Student: One residue stands out on this target, a flavodoxin from Candidatus Hydrogenedentes: a tryptophan on the surface the binder covers. How does an 80-residue minibinder meet it, and what improves the match? Here are the two chains.
Target sequence: MGSVSIIYGSTTGNTEEVAELVARELNGSVQVIKDIAKASAADFSAAEILLLGTSTWDDGQLQQDWEYFFPQLDTIDLTGKKVALFGLGNAQGFSGQFVDALGKLYHKIAERGATICGFWPTDGYTYKSSGAVLNGHFCGLALDQENDRQKTPQRVKAWVAQIRQEMNF
Starting design: MSELEEFRKRLEFYWENYRTERSMTRQLLYLEYEYERYKDEDPEIAELIKEYIKKLLKLMKKNGIDVEESKKEFKKYFNI

Predicted complex (target, then binder):
Amino acid sequence: MGSVSIIYGSTTGNTEEVAELVARELNGSVQVIKDIAKASAADFSAAEILLLGTSTWDDGQLQQDWEYFFPQLDTIDLTGKKVALFGLGNAQGFSGQFVDALGKLYHKIAERGATICGFWPTDGYTYKSSGAVLNGHFCGLALDQENDRQKTPQRVKAWVAQIRQEMNF
Amino acid sequence: MSELEEFRKRLEFYWENYRTERSMTRQLLYLEYEYERYKDEDPEIAELIKEYIKKLLKLMKKNGIDVEESKKEFKKYFNI
């Protein structure tokens, strides 16, 4: 069983709360939970499995601590790593950019050579457009703590079960 | 690098890069949130945050931004 780390970017606490929920659903399988604001390149290279989380801000912008970190990612090789992503959005407030930051994080991580798992159905979501949808699926777990908070526990539970299987941990 | 020095570098990055009314409003709310987290745990970081809040409010006023109205509009989309 490979080491599992959760690394998240959180501006006002919602993504941190979700990261903690994901860790609880993993029932002790997580070795590290860390805010990207306090992370280094070593935190990415140390884990075999990375669960990465971000919120979406403004008009589809990446969470600001991830933006600060992104140049460092350009120097990190994630070949051989398995990565799954989760992202928070606001389908009513930002219906045209729903979880766009999830898509931005996906493309950056894919550029670094990671095997990305945890693609998630768009069924049950209402939005106009999203930069996180690839071939009809979200490129990670999409969550909406503003409009759909009550669905988050079940979505996280199901997603964790899915990625345990896909990533073999 | 010390935790204070790393925090300063992040705050300077946000200061330099987030200059629209919406992003400055987000920064103000972020800084107020972080101040509450640090004010009793790390007075040096808390003072640094207050320094950036003061600079940001001055810039927002200079740009003609009604701070309370901008916060109100921002909060329509986020539960903050």
């Amino acid at each position: 069983m490979g080491s599992v780390s959760i690394i998240y970017g959180s501006t006002t606490g919602n993504t941190e709360e979700v990261a903690e929920l994901v860790a609880r659903e993993l029932n002790g399988s997580v070795q590290v939970i860390k805010d990207i604001a306090k992370a280094s390149a070593a935190d990415f290279s140390a884990a075999e499995i990375l669960l990465l989380g971000t919120s979406t801000w403004d008009d589809g912008q990446l969470q600001q601590d991830w933006e600060y970190f992104f140049p460092q990612l350009d120097t990190i090789d994630l070949t051989g790593k398995k990565v799954a992503l989760f992202g928070l959005g606001n389908a009513q407030g930002f219906s045209g950019q729903f979880v766009d930051a999830l898509g931005k994080l996906y493309h950056k991580i894919a550029e670094r050579g990671a095997t990305i798992c945890g693609f998630w159905p768009t069924d049950g979501y209402t939005y106009k457009s999203s930069g996180a949808v690839l071939n009809g699926h979200f490129c990670g777990l999409a969550l909406d703590q503003e409009n759909d908070r009550q669905k988050t526990p079940q979505r996280v539970k199901a997603w964790v079960a899915q990625i345990r299987q896909e990533m073999n941990f | 690098m010390s935790e204070l020095e790393e925090f300063r570098k992040r705050l300077e990055f946000y200061w330099e890069n987030y200059r629209t009314e919406r992003s400055m409003t987000r920064q103000l709310l972020y800084l107020e949130y972080e101040y509450e987290r640090y004010k009793d745990e790390d007075p040096e970081i808390a003072e640094l945050i207050k320094e950036y809040i003061k600079k940001l409010l001055k810039l927002m006023k200079k740009n003609g931004i009604d701070v309370e109205e901008s916060k109100k509009e921002f909060k329509k989309y986020f539960n903050i």

Tutor: That residue is the target's Trp57. In the starting model, the binder's Phe74 and Phe78, both on helix 4, pack against it, and so does Arg26 on helix 2, which also pairs with the target's Asp58. Nearby, Phe94 adds a second aromatic surface, while Asp35, Asp65 and Glu67 make other parts of the site acidic. Everything we discuss here, structures and binding effects alike, is computed; none of it has been measured in a laboratory.

Student: Let's begin on helix 2. Gln27 of the binder hydrogen-bonds to the target's Gln64. What about asparagine in place of Gln27?

Tutor: The calculation favors this substitution, so asparagine joins the template. Asn27 keeps the hydrogen bond to Gln64 with a shorter side chain. Tyr14 of the binder now also reaches the backbone of Gln64 and packs on the target's Tyr68. Perhaps the smaller amide simply fits better here.

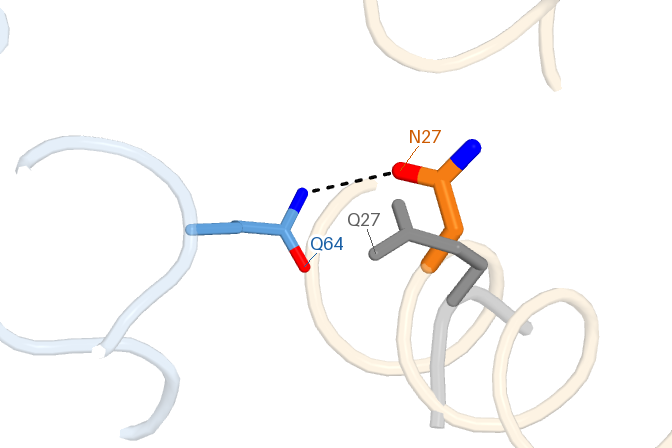
Asparagine in place of Gln27 on the binder, with the old side chain in gray, the new one in orange and the target's Gln64 in blue. Throughout, dashed lines are the polar contacts of just the one model drawn; the text counts only contacts that most of the models share.

Student: Next, a pair: leucine in place of Arg10 on helix 1, and tryptophan in place of Phe78 on helix 4.

Tutor: Together they are predicted to be very harmful, and the template stays as it is. Arg10 packs on the target's Ala37 and Tyr68 and forms a salt bridge with Asp65; Phe78 packs on Trp57 and Phe94. The variant has no reliable predicted placement, so its new contacts can't be read. Leucine cannot replace arginine's charge, which may matter, but the pair doesn't show which substitution does the damage.

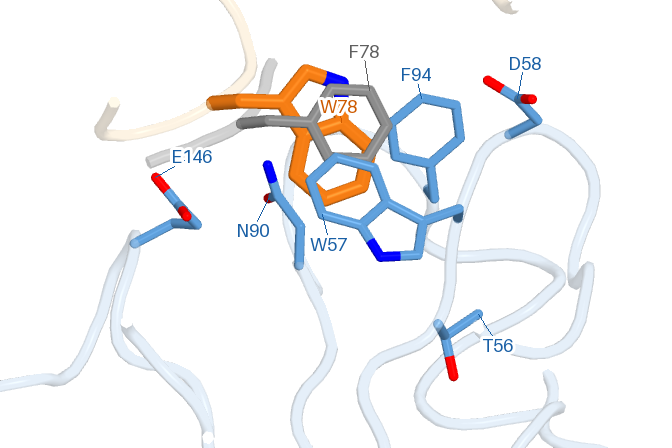
Tryptophan in place of Phe78, near the target's Trp57, Asp58, Asn90 and Phe94.

Student: Phe13, also on helix 1, rests against the target's Tyr68. Suppose we put tyrosine in place of Phe13?

Tutor: That is predicted to be harmless, with almost no change, so the template keeps phenylalanine. Tyr13 still packs on Tyr68. The likely reason is that the aromatic ring is preserved, while the added hydroxyl finds no new partner.

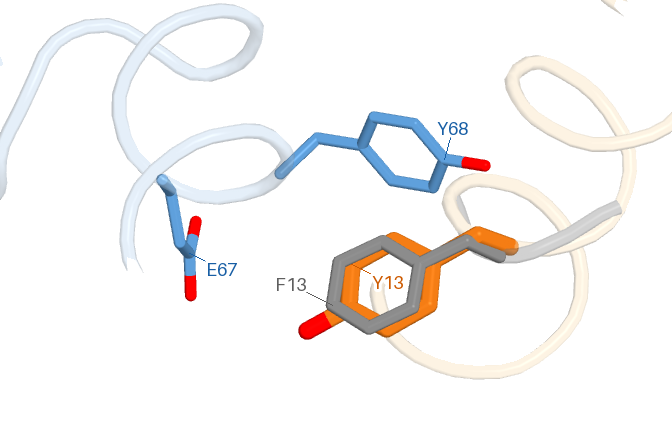
Tyrosine in place of Phe13, beside the target's Glu67 and Tyr68.

Student: Lys9 is near the start of helix 1 and only grazes Tyr68 of the target. What does proline in place of Lys9 do?

Tutor: It is expected to hurt, and the template is unchanged. The light touch on Tyr68 survives, and Arg10 even gains a hydrogen bond to the backbone of Ala37, so the contacts don't explain the loss. Proline does fit poorly inside helices, which is one possible cause.

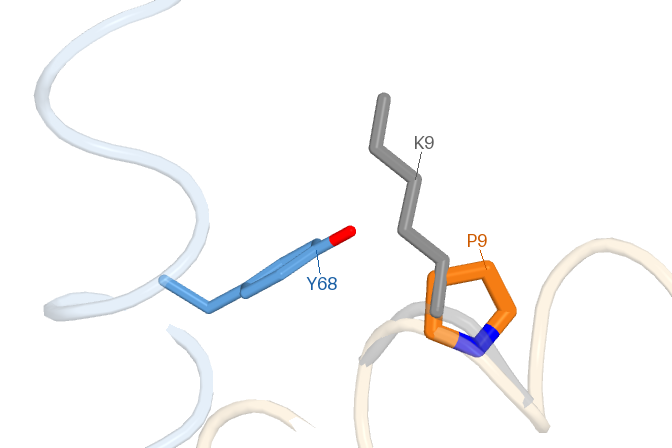
Proline in place of Lys9, near the target's Tyr68.

Student: On helix 2, Arg37 forms a salt bridge with the target's Asp35, though the target's Lys38 is close by. How about phenylalanine in place of Arg37?

Tutor: This one is computed to be unfavorable, and Arg37 stays in the template. Phe37 makes no lasting contact with the target. Presumably the cost is the lost positive charge opposite Asp35, which outweighs any relief from being near Lys38.

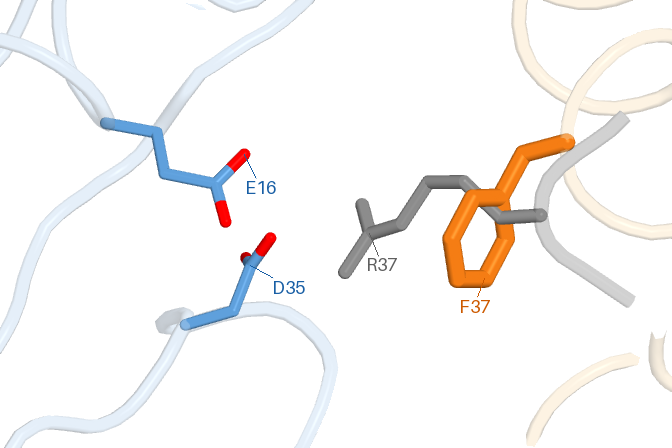
Phenylalanine in place of Arg37, near the target's Glu16 and Asp35.

Student: Back to position 9, this time with glycine in place of Lys9.

Tutor: Disfavored by the calculation, so lysine remains. Again the slight contact with Tyr68 is the same before and after, and the interface offers no clear reason. Glycine, like proline, is a weak helix former, so a less stable helix 1 would fit both results, though that is only an inference.

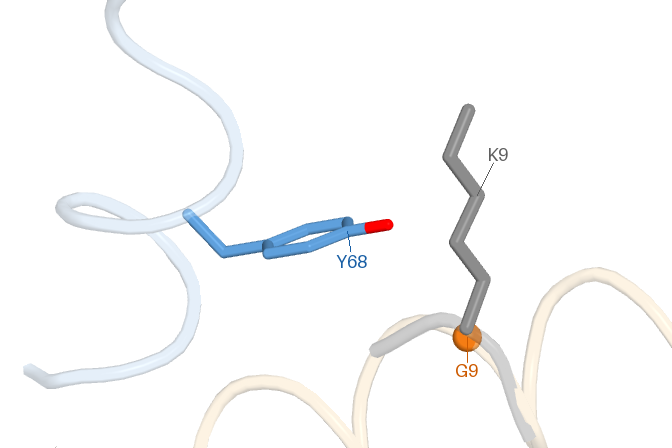
Glycine in place of Lys9, near the target's Tyr68.

Student: Now two neighbors on helix 1: tyrosine in place of Arg10 and methionine in place of Phe13.

Tutor: The pair is predicted to be severely harmful, and the template holds. It removes Arg10's charge opposite Asp65 and Phe13's ring against Tyr68. Either loss could matter, but no trustworthy pose comes out for this variant, and the two effects can't be separated.

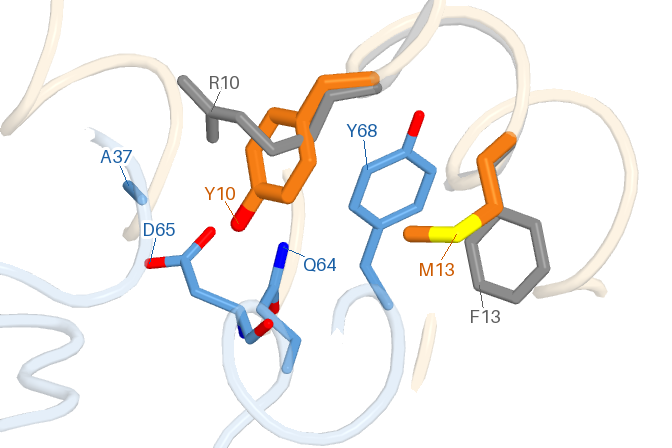
Tyrosine in place of Arg10 and methionine in place of Phe13, laid onto the earlier design's pose, near the target's Ala37, Asp65 and Tyr68.

Student: What if proline in place of Lys9 is combined with aspartate in place of Asn79, in the loop at the binder's far end?

Tutor: The combination is expected to hurt, and neither substitution is kept. Asn79 uses its backbone to hydrogen-bond with the target's Asn14 and Glu146. Asp79 turns instead to Asn14 and Leu88, losing Glu146. Since proline at position 9 is unfavorable by itself, this variant can't tell us whether aspartate adds to the harm.

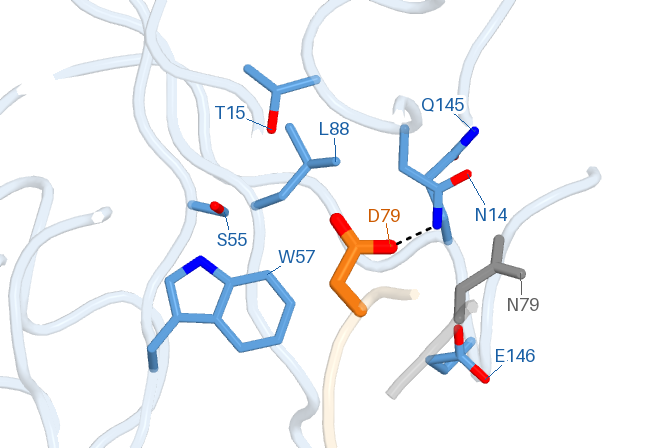
Aspartate in place of Asn79, near the target's Asn14, Leu88 and Glu146.

Student: Consider valine in place of Tyr14 on helix 1, together with leucine in place of Phe78.

Tutor: Strongly disfavored, so both aromatics stay. Tyr14 packs on Gln64 and Tyr68 and hydrogen-bonds to Asp65 and to the backbone of Gln64; Val14 keeps only the packing on Gln64. Leu78 still packs on Trp57 but drops Phe94. Valine has no hydroxyl to replace tyrosine's bonds, a plausible part of the loss, yet the pair leaves the blame shared.

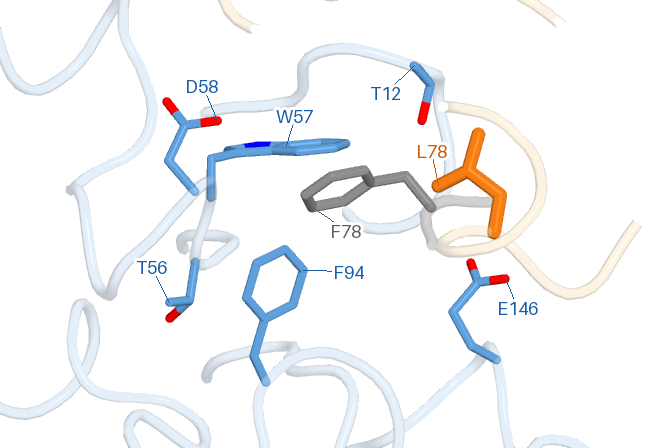
Leucine in place of Phe78, near the target's Trp57, Asp58, Phe94 and Glu146.

Student: And leucine at both helix 4 positions, in place of Phe74 and in place of Phe78?

Tutor: This is computed to be roughly neutral, and the template doesn't change. Leu74 loses its hold on Trp57, while Leu78 keeps packing there without reaching Phe94. Tyr77 picks up packing on Phe94, which may compensate in part, but the contacts don't fully account for so small an effect.

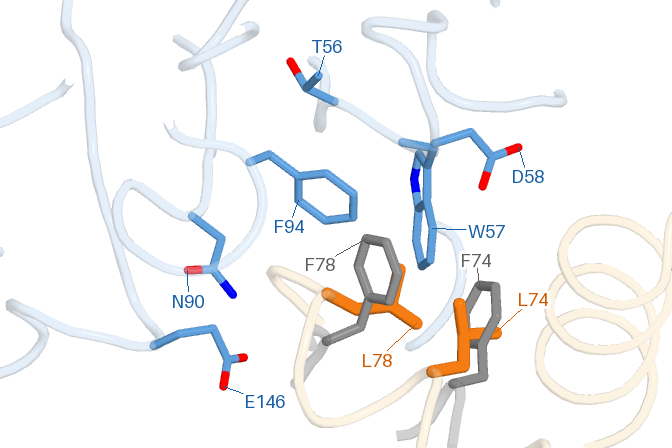
Leucine in place of Phe74 and of Phe78, near the target's Trp57, Asn90 and Phe94.

Student: Let's return to position 13, with leucine in place of Phe13 alone.

Tutor: It is predicted to be very harmful, and phenylalanine stays. Leu13 still packs on Tyr68, but the binder's Tyr18 loses its contacts with Glu67. A flat aromatic ring probably suits Tyr68 better than leucine's branched chain, which also agrees with tyrosine being harmless here.

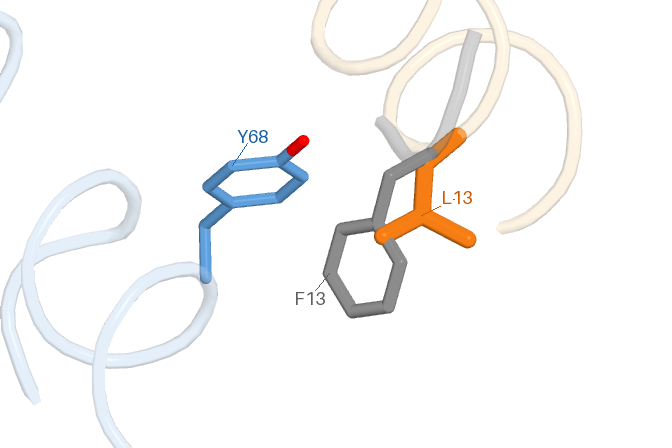
Leucine in place of Phe13, beside the target's Tyr68.

Student: Then tyrosine in place of Phe13 once more, now with glutamine in place of Glu34 on helix 2.

Tutor: The calculation favors the pair, and both enter the template. Tyr13 keeps its packing on Tyr68. Glu34 has no steady contact; Gln34 lightly touches Ser10, Asp35 and Asp65. Removing a negative charge near two target aspartates may ease repulsion. Tyrosine alone changes little, so glutamine may supply much of the gain, but it isn't tested alone.

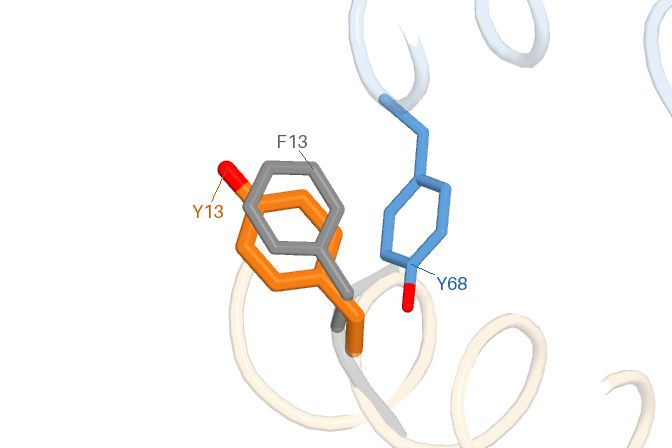
Tyrosine in place of Phe13, beside the target's Tyr68.

Student: What about two lysines, one in place of Tyr38 at helix 2 and one in place of Tyr77 on helix 4?

Tutor: Together they are predicted to be harmless, about level with the template, which stays put. The binder's new Lys38 still packs on the target's own Lys38. Lys77 still packs on Phe94 but loses its backbone hydrogen bond to Asn90. The preserved packing may explain the small effect, though opposing effects could also cancel.

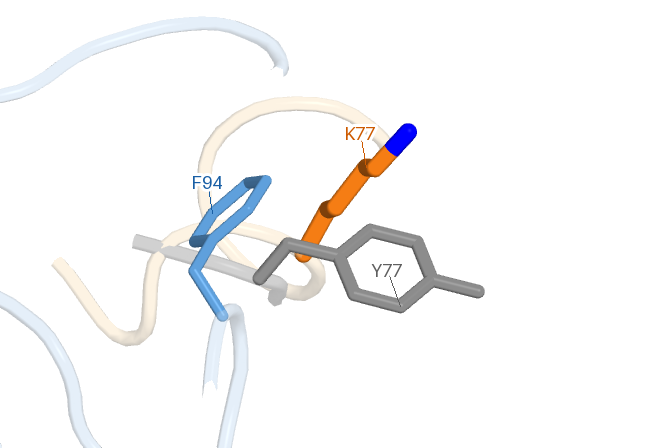
Lysine in place of Tyr77, near the target's Phe94.

Student: Tyr14 came up earlier only as part of a pair. How does leucine in place of Tyr14 do by itself?

Tutor: It is computed to be highly unfavorable, so the tyrosine remains. Leu14 packs on Gln64 but loses the packing on Asp65 and Tyr68, along with the hydrogen bonds to Asp65 and to the backbones of Gln64 and Asp65. Leucine is greasy but can't form those polar links, the likeliest reason for the drop.

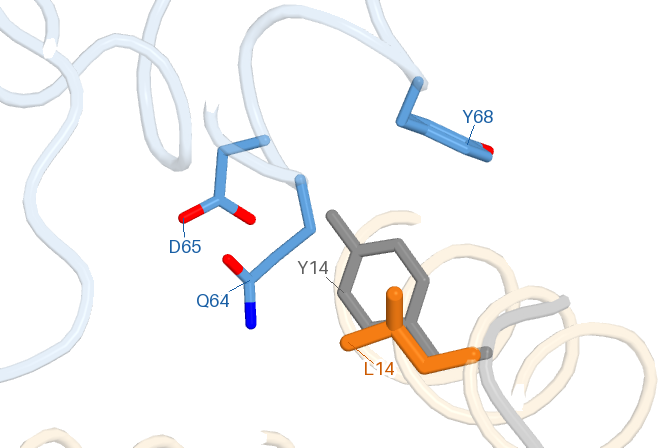
Leucine in place of Tyr14, near the target's Gln64, Asp65 and Tyr68.

Student: Can we also see aspartate in place of Asn79 without the proline?

Tutor: It is expected to make little difference, and the template keeps asparagine. Asp79 still packs on Glu146, and its backbone bonds to Asn14 and Glu146. Those contacts may offset the awkward closeness of two negative charges.

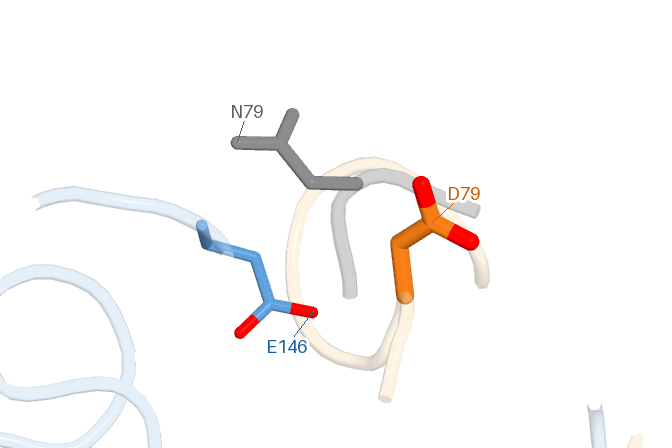
Aspartate in place of Asn79, near the target's Glu146.

Student: Next, lysine in place of Arg37 and tyrosine in place of Phe78.

Tutor: This pair is predicted to be helpful, and both become part of the template. Lys37 keeps everything Arg37 has: a hydrogen bond to Tyr8 and salt bridges with Glu16 and Asp35. Tyr78 still packs on Trp57 and Phe94, and adds hydrogen bonds to Asp58's side chain and backbone. That extra hydroxyl is a plausible source of the gain, though the two substitutions aren't separated.

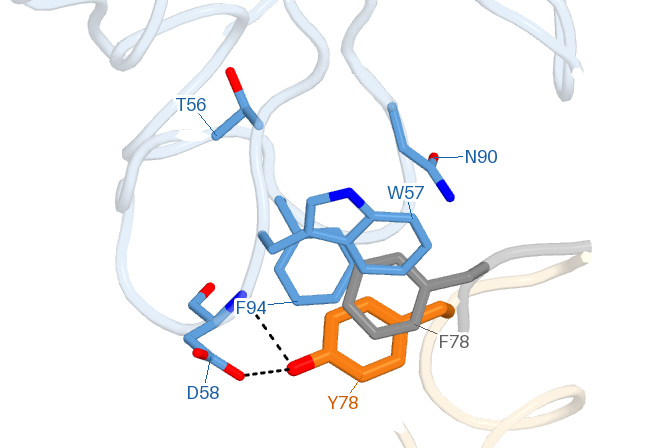
Tyrosine in place of Phe78, near the target's Trp57, Asp58, Asn90 and Phe94.

Student: Tyr30 on helix 2 packs on Thr11, Gln64 and Asp65 and hydrogen-bonds to Asp65. Would lysine in place of Tyr30 do better, given the acid?

Tutor: No, it is expected to hurt, and Tyr30 stays. Lys30 touches the same three residues and gains a salt bridge with Asp65, but Asn27 loses its bond to Gln64 and Gln34 its bond to Asp35. The added charge apparently doesn't make up for losing the aromatic ring and these neighboring bonds.

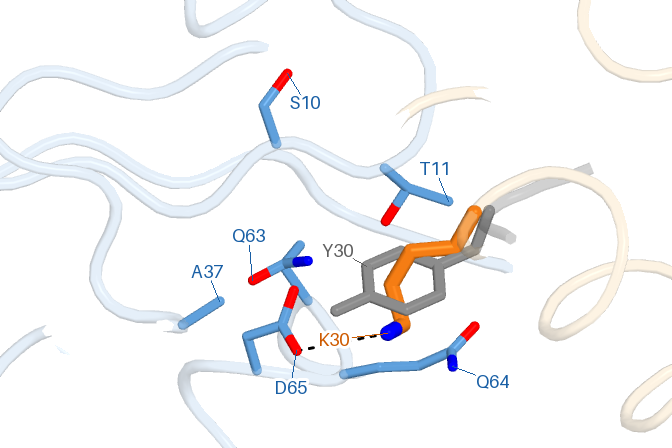
Lysine in place of Tyr30, near the target's Thr11, Gln64 and Asp65.

Student: So which design comes out best overall?

Tutor: The template carrying Tyr13, Asn27, Gln34, Lys37 and Tyr78. It is predicted to bind far better than the starting design.
Best design: MSELEEFRKRLEYYWENYRTERSMTRNLLYLEYQYEKYKDEDPEIAELIKEYIKKLLKLMKKNGIDVEESKKEFKKYYNI

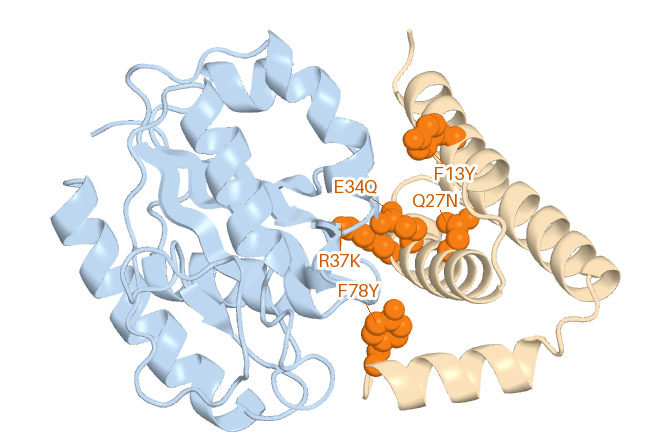
The whole complex, with the target in pale blue, the binder in pale orange, and the side chains that differ from the starting design as orange spheres.

Student: What does this target want from a binder, then?

Tutor: The predictions favor aromatic side chains with a polar edge. Tyr14 is the clearest case: leucine alone costs a great deal there. Position 13 wants a ring against Tyr68, either phenylalanine or tyrosine, and Tyr30 is preferred to lysine. Around Trp57 and Phe94, tyrosine at 78 looks good, but leucines at 74 and 78 together are tolerated, so that patch is less strict than it seems.

The acidic parts favor a positive charge at position 37, facing Asp35 and Glu16. Arg10, opposite Asp65, is probably valuable too, although it is only ever replaced alongside another residue. At 27, a short amide suits Gln64, and at 34 a neutral glutamine seems better than glutamate, with the same caution about paired substitutions. Position 79 accepts asparagine or aspartate.

As for what to avoid, the predictions speak against proline or glycine at position 9, a greasy residue in place of Tyr14, leucine at 13, and an uncharged ring at 37.